Biochemist: The target is a dienelactone hydrolase domain-containing protein from leotiomyceta: MSSPQKVTFLSRNYKIAGHFYPPVAGSPDRSGAAIVIAHPWTSIKEQSPANYARMLTQAGFTCLTYDAAYQGESEGEPRDLEDPYQRVEDIKCAVTYLVSRKDVDSEKIGVLGICAAGGYAPFAAQTDLRIKACATSAAVCAGVMARRGFDKDSSNLDILKTQLEAAGKDRNSDVGGEKVPIVHMLPEKPEDAPAQFPDSFRDLMNYYRTPRAFHPRATNTCLPRSWDIMGNFDAFVHIDMISPRPLLMITGTKAATKWFSEDAVAKAKEPKELYVVDGLTHADLYDKVNDAGAKCVEFFARSL

The starting design is a 67-residue minibinder: LKPLEKMVDDLDPEDDTEKQYEGLFFIMKEAYKNAKSKKEKKEVVRLYKLSIEKVFKNHQKLEKRKQ

A model of the two together, with the target as the first chain:
Amino acid sequence: MSSPQKVTFLSRNYKIAGHFYPPVAGSPDRSGAAIVIAHPWTSIKEQSPANYARMLTQAGFTCLTYDAAYQGESEGEPRDLEDPYQRVEDIKCAVTYLVSRKDVDSEKIGVLGICAAGGYAPFAAQTDLRIKACATSAAVCAGVMARRGFDKDSSNLDILKTQLEAAGKDRNSDVGGEKVPIVHMLPEKPEDAPAQFPDSFRDLMNYYRTPRAFHPRATNTCLPRSWDIMGNFDAFVHIDMISPRPLLMITGTKAATKWFSEDAVAKAKEPKELYVVDGLTHADLYDKVNDAGAKCVEFFARSL
Amino acid sequence: LKPLEKMVDDLDPEDDTEKQYEGLFFIMKEAYKNAKSKKEKKEVVRLYKLSIEKVFKNHQKLEKRKQ
């Protein structure tokens, strides 16, 4: 696979760092069809998005991966802010960048969102009609995650309120309030993980904090005020607005987050598809992409 | 619940404050999910608030030393 081209584009006033992947030489002719690929929470363009970009460019598609505003190599202060509305804007600005390219057909642009971006991509597609097809892998709604975690039947509003109190203190530090520490999401070293760290999240720790996918720019940190932006976000409440543009949501039989995709597809209108890969966990969908990637290829080939 | 209480009680004001946050969000969410009664859920919330208070107090001590 040839190295991607380093590119930049603006999202509001932030320079966004991107990787542009042209089609692999000799691959099928897709007539300038292109796909924006958005990364998970606390991730970067070099992790899971690159794995899907490899599959799609071998099939003749153009791909764009990028770091969200406030994160990775992209501009934005304060660092490691997770702002769902800015994440959605970054997707729309990535589409605008692709529209500006001579080697991309502006009528053949799709989006793939992974994990938290599996909420942001459908959210963007609901109102950005330039997105002609929307796919997700291991989708999560950041707002539902903040309110419930990964548990469909649990209400965690008392826990969320504790986090919202911390978020308020974080905001007040801007105007002379006490400085607050940044959140470290996962144990930094798996061998040092406290006994109380839940098994259901060891899947992510074993991905991000081991040689499997460790990267110094995937910082494992999130600014505490992020929770008050995420806390009432809802990615899927209007997902039916995507129709008649096609929607594909991919998950795994062992993914703790499978129900996000199930519920979102249930709310969507045709054409829609739920595709479940046997034997894969949530994090397996980030780097064991043979089946999911092939499904994305089939979907974008018929849709773009 | 007792291992969670011990973890919170053992938070050390001289430790790295960023490390005191490691995994805390997920630990407390899981404990809340697994709590067997409303009383236990309230106790998890109390422990989370206490742990946040300790982490923030420790952080402020470090920030004052920088001044």
């Amino acid at each position: 696979m040839s190295s991607p081209q380093k590119v930049t584009f603006l999202s509001r006033n932030y320079k966004i760092a991107g990787h542009f992947y042209p089609p692999v030489a000799g691959s099928p002719d897709r007539s300038g069809a292109a796909i924006v690929i958005a990364h998970p929470w606390t991730s970067i363009k070099e992790q899971s998005p690159a794995n899907y970009a490899r599959m799609l460019t071998q099939a003749g598609f153009t791909c764009l991966t990028y770091d969200a505003a406030y994160q990775g190599e992209s501009e934005g202060e304060p660092r490691d802010l997770e702002d769902p509305y800015q994440r959605v804007e970054d997707i729309k600005c990535a589409v605008t960048y692709l529209v500006s390219r001579k080697d991309v057909d502006s009528e053949k642009i799709g989006v793939l969102g992974i994990c938290a971006a599996g909420g942001y991509a459908p959210f963007a597609a609901q109102t950005d009609l330039r997105i002609k097809a929307c796919a997700t892998s291991a989708a999560v709604c950041a707002g539902v995650m903040a309110r419930r975690g990964f548990d469909k039947d649990s209400s965690n509003l008392d826990i969320l309120k504790t986090q919202l109190e911390a978020a308020g203190k974080d905001r007040n530090s801007d105007v002379g309030g006490e400085k607050v520490p940044i959140v470290h999401m996962l144990p930094e070293k798996p061998e040092d993980a406290p006994a109380q760290f839940p098994d259901s999240f060891r899947d992510l720790m074993n991905y991000y904090r081991t040689p499997r996918a460790f990267h110094p720019r995937a910082t494992n940190t999130c600014l505490p005020r992020s929770w008050d932006i995420m806390g009432n976000f809802d990615a899927f409440v209007h997902i039916d607005m995507i129709s008649p543009r096609p929607l594909l949501m991919i998950t795994g039989t062992k993914a703790a987050t499978k129900w996000f995709s199930e519920d979102a597809v249930a709310k969507a209108k045709e054409p829609k598809e739920l595709y479940v890969v046997d034997g894969l966990t949530h994090a397996d969908l980030y780097d064991k992409v043979n089946d999911a990637g092939a499904k994305c290829v089939e979907f974008f080939a018929r849709s773009l | 619940l007792k291992p969670l209480e011990k973890m919170v009680d053992d938070l050390d004001p001289e430790d790295d404050t960023e490390k005191q946050y490691e995994g805390l969000f997920f630990i407390m969410k899981e404990a809340y999910k697994n709590a067997k009664s409303k009383k236990e859920k309230k106790e998890v919330v109390r422990l989370y608030k206490l742990s946040i208070e300790k982490v923030f107090k420790n952080h402020q001590k470090l920030e004052k030393r920088k001044q």

Where do they meet?

Structural biologist: A binder loop runs along the target's loop from Pro181 to Glu188. Binder helix 2 faces a largely nonpolar surface that includes target Met145, Met185 and Phe197, while helix 3 reaches from target Asp158 to Pro181. All structures and binding effects here are computed predictions, not laboratory measurements.

Biochemist: What does the first step, E18I, do?

Structural biologist: Binder loop residue Glu18 rests against target His184 and hydrogen-bonds to it. The mutation is predicted to destabilize the complex greatly, so the start remains our working design. No reliable binding arrangement emerges, perhaps because isoleucine cannot offer the histidine a polar partner.

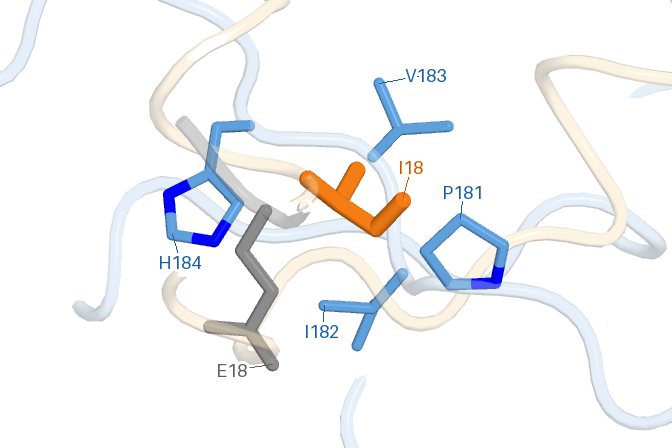
E18I overlaid on the earlier design's pose near target His184, with the old side chain gray, the new one orange and target residues blue. Only one of the repeated predictions is pictured each time, with dashes for its possible hydrogen bonds; only those that persist from model to model count as bonds in the text.

Biochemist: And H59F, in helix 3?

Structural biologist: Binder His59 lies against target Lys179, Val180 and Pro181. This variant scores far above the start and becomes the working design. Phe59 has the same neighbors, and binder Phe25 picks up target Ile159. A larger, less polar ring probably suits the valine, the proline and the lysine's hydrocarbon stem.

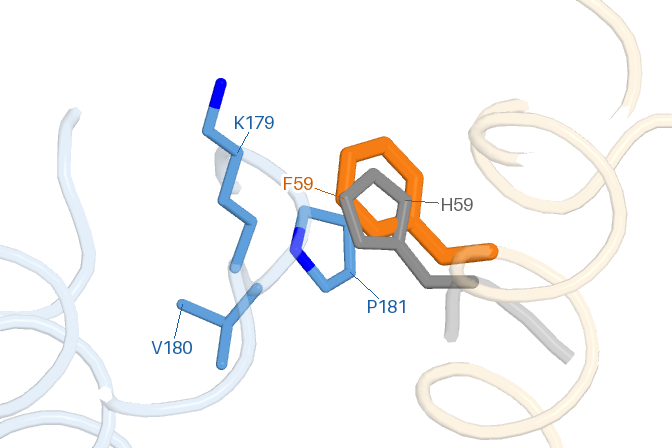
H59F beside target Lys179, Val180 and Pro181.

Biochemist: What about E22V?

Structural biologist: In the binder loop, Glu22 touches target His184, Pro187 and Glu188, and hydrogen-bonds to the Glu188 backbone despite their like charges. Valine is predicted to be very damaging and is dropped. The binder cannot be placed with confidence, which suggests that the hydrogen bond outweighs the repulsion.

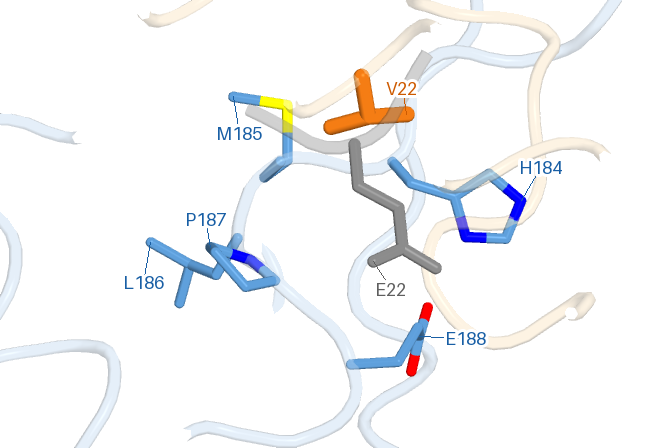
E22V overlaid on the earlier design's pose, along target His184 to Glu188.

Biochemist: How does K49L fare?

Structural biologist: Lys49, on binder helix 3, contacts target Thr162 and forms a salt bridge with target Glu165. Leucine scores far below the working design, so lysine stays. The variant's position on the target is uncertain, plausibly because leucine cannot replace the charge pairing.

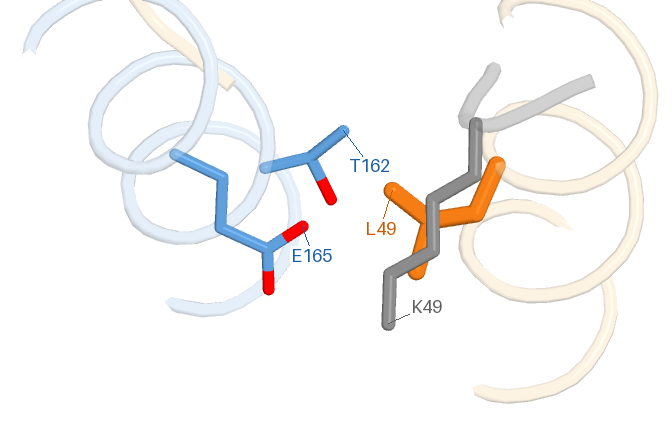
K49L overlaid on the earlier design's pose, near target Thr162 and Glu165.

Biochemist: What happens with E22I?

Structural biologist: This again replaces the binder glutamate that bonds to the target's Glu188 backbone. It is predicted to destabilize the complex severely and is set aside. No dependable pose results, so the extra hydrocarbon apparently does not make up for the missing hydrogen-bond acceptor.

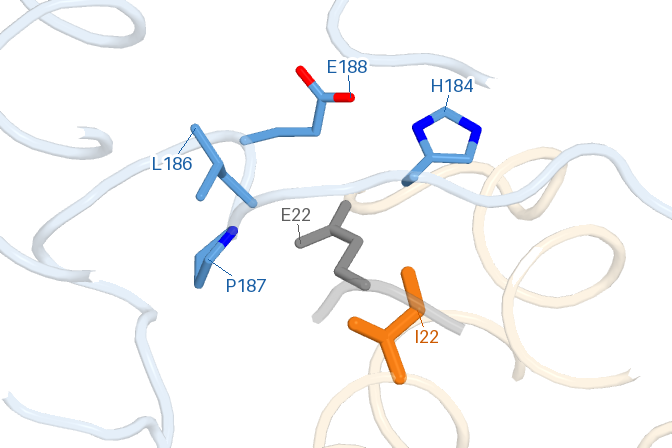
E22I overlaid on the earlier design's pose, near target His184, Pro187 and Glu188.

Biochemist: And the pair E30A+Y32I, in helix 2?

Structural biologist: Binder Glu30 leans on target Pro198. Binder Tyr32 lies against target Asp158 and Ile159, hydrogen-bonding to the aspartate. Together the mutations are predicted to be highly damaging, and neither is kept. The binder has no clear placement. Losing the tyrosine's hydroxyl may matter, but the two effects cannot be separated.

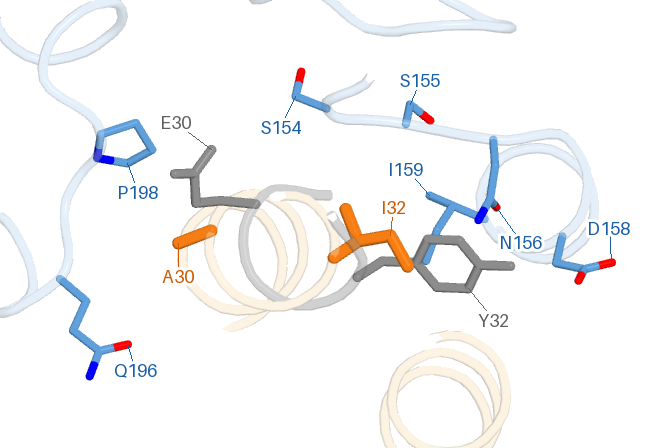
E30A+Y32I with target residues including Asp158, Ile159 and Pro198.

Biochemist: What does F59Q do?

Structural biologist: Binder Phe59 covers target Lys179, Val180 and Pro181. Glutamine scores far below it, so the ring stays. Gln59 loses Val180, and binder Phe56 loses target Ala166. Taken with the histidine result, this suggests that the patch prefers a nonpolar partner.

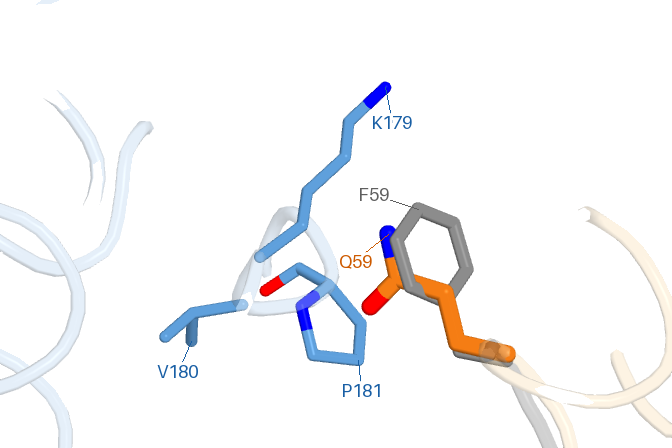
F59Q beside target Lys179, Val180 and Pro181.

Biochemist: How about Y21D?

Structural biologist: Tyr21 in the binder loop lies along target Pro181, Ile182 and Val183. Aspartate is predicted to destabilize the complex sharply and is discarded. There is no trustworthy pose to inspect, but a carboxylate would probably pay dearly for shedding water beside those nonpolar residues.

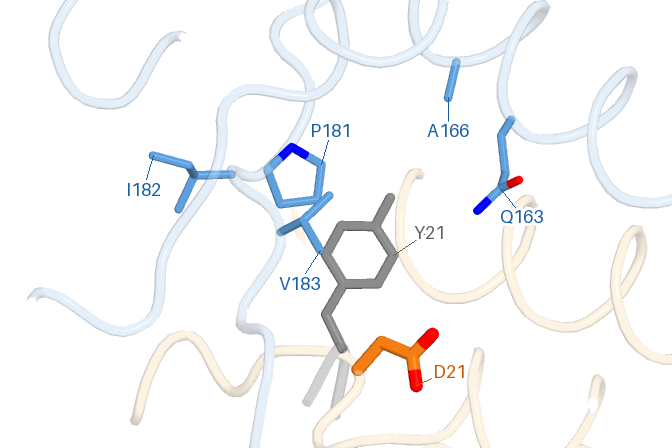
Y21D with target residues including Pro181, Ile182 and Val183.

Biochemist: And K29M?

Structural biologist: In the working design, Lys29 on helix 2 touches target Gly149 and Asn156. Methionine is predicted to stabilize the complex and is carried forward. Met29 meets target Gly149 and Phe150. Binder Phe25 trades target Ile159 for Trp41, Met145 and Met185, while binder Tyr21 loses target Pro181 and Val183. A flexible, uncharged chain likely fits this hydrophobic neighborhood better.

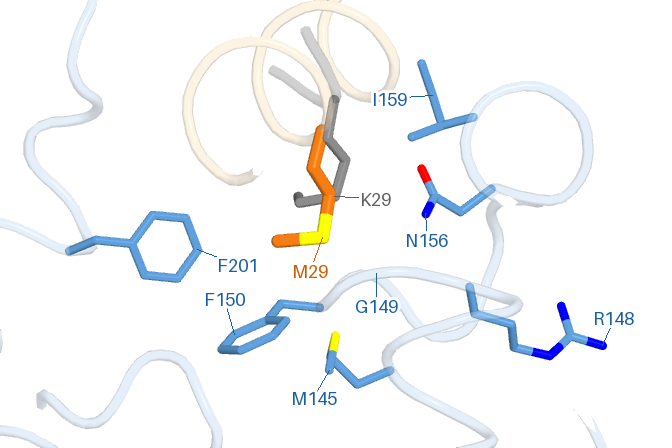
K29M among target residues including Gly149, Phe150 and Asn156.

Biochemist: What comes of D16Y+Y21T?

Structural biologist: At this point neither Asp16 nor Tyr21, both in the binder loop, touches the target consistently. The pair is predicted to be advantageous and joins the working design. Tyr16 reaches target Pro181, while Thr21 contacts target Val183 and hydrogen-bonds to the His184 backbone. Binder Glu18 regains contact with His184, and binder Gly23 adds a backbone hydrogen bond with target Met185. The loop seems better seated, though neither mutation can be credited alone.

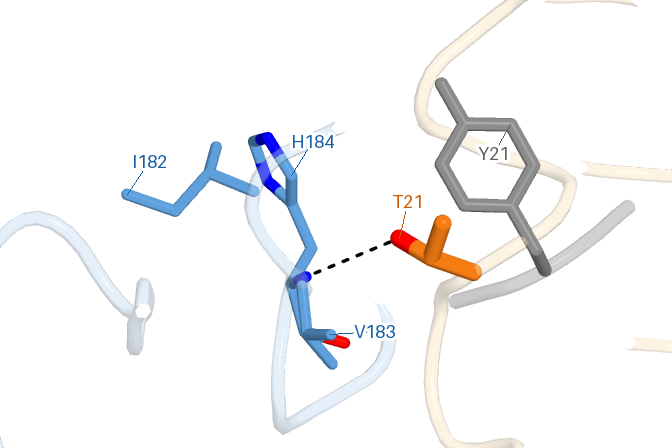
Y21T beside target Ile182, Val183 and His184.

Biochemist: And E22H+K39E?

Structural biologist: Binder Glu22 still touches target Pro187 and bonds to the Glu188 backbone, while Lys39, on binder helix 3, has no lasting target contact. This step scores below the working design and is not kept. His22 touches target His184, Pro187 and Glu188 without that bond, and Glu39 finds no steady partner. Binder Lys19 gains a salt bridge to target Asp192, but binder Lys49 loses its bridge and binder Thr21 leaves target Val183. The missing hydrogen bond would fit all the replacements of Glu22, although K39E may contribute.

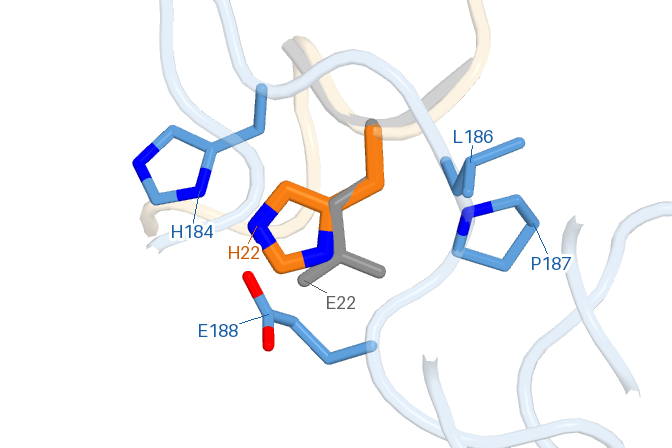
E22H near target His184, Pro187 and Glu188.

Biochemist: What about I27K?

Structural biologist: Ile27 on binder helix 2 nestles against target Pro194, Gln196 and Phe197. Lysine is predicted to be severely damaging, so isoleucine remains. Lys27 keeps only Pro194. Despite some new contacts elsewhere, binder Pro3 loses its backbone bond to target Gln196, and binder Phe25 and Phe26 lose target Met145 and Leu186, respectively. A charge probably sits poorly on this mostly nonpolar surface.

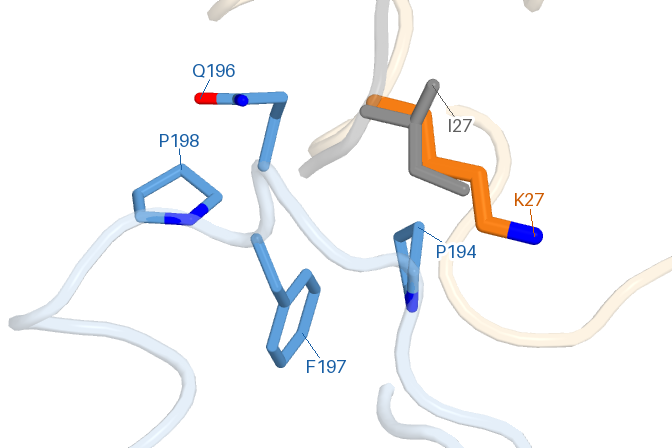
I27K near target Pro194, Gln196 and Phe197.

Biochemist: How does G23F+E30D do?

Structural biologist: Binder Gly23 makes backbone hydrogen bonds with target His184 and Met185, and binder Glu30 touches target Pro198. The combination scores far below the working design and is dropped. Phe23 reaches target Leu186, Pro187, Pro194 and Phe197 but loses the Met185 bond, while Asp30 retains Pro198. Neighboring contacts shift too. The added bulk may disturb the backbone pairing, though this step does not isolate it.

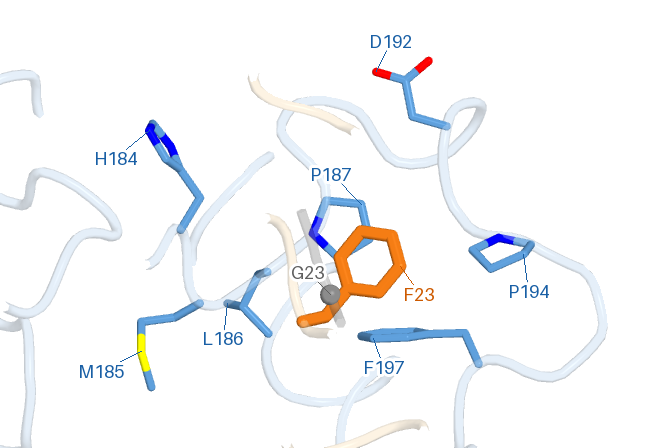
G23F among target residues including His184, Met185, Leu186 and Phe197.

Biochemist: And T21Q+M28L?

Structural biologist: Binder Thr21 contacts target Val183 and bonds to the His184 backbone, while Met28 on binder helix 2 only grazes target Ile159. These mutations are predicted to destabilize the complex greatly and are not adopted. Gln21 touches His184 but bonds to the target's Ile182 backbone instead, and Leu28 makes no persistent contact. Binder Gly23 loses its bond to His184, and binder Phe25 loses target Gln163. The longer glutamine may displace the loop, but M28L could share responsibility.

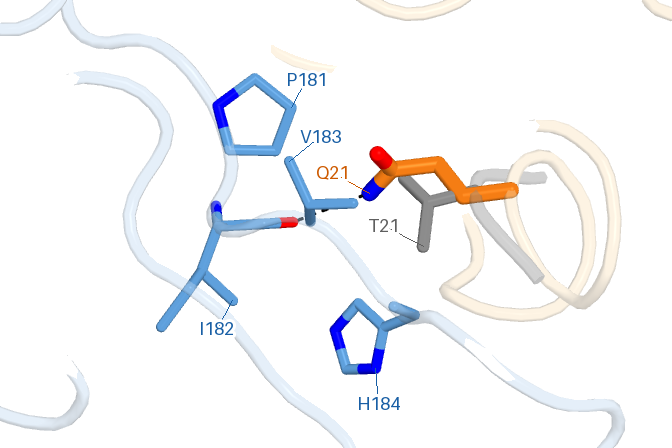
T21Q beside target Pro181, Ile182, Val183 and His184.

Biochemist: Which design ranks highest overall?

Structural biologist: The one carrying D16Y+Y21T+K29M+H59F, which scores far above the start and has a confidently predicted interface: LKPLEKMVDDLDPEDYTEKQTEGLFFIMMEAYKNAKSKKEKKEVVRLYKLSIEKVFKNFQKLEKRKQ

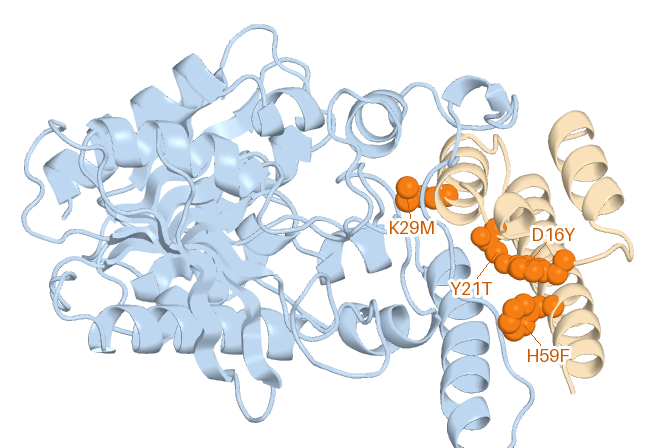
The whole final complex, with the target pale blue, the binder pale orange and side chains that differ from the start as orange spheres.

Biochemist: So what does this target want from a binder?

Structural biologist: The predictions favor nonpolar side chains on its nonpolar patches: binder Phe59 against target Val180 and Pro181, binder Met29 by target Phe150, and binder Ile27 by target Phe197. The binder's Phe25, Phe26, Tyr48 and Phe56 supply further aromatic packing, though no step varies them.

They also favor well-placed polar groups on the binder: Glu18 beside target His184, Glu22 bonded to the target's Glu188 backbone, and Lys49 paired with target Glu165. Paired mutations give less direct support to binder Tyr16 with Thr21, a hydrogen-bonding Tyr32, and a compact Gly23 for backbone pairing.

They disfavor aspartate at binder position 21, lysine at 27, polar residues at 59, and aliphatic replacements at 18, 22 or 49. Along the loop, extra packing appears to be a poor trade for hydrogen bonds to the target's backbone.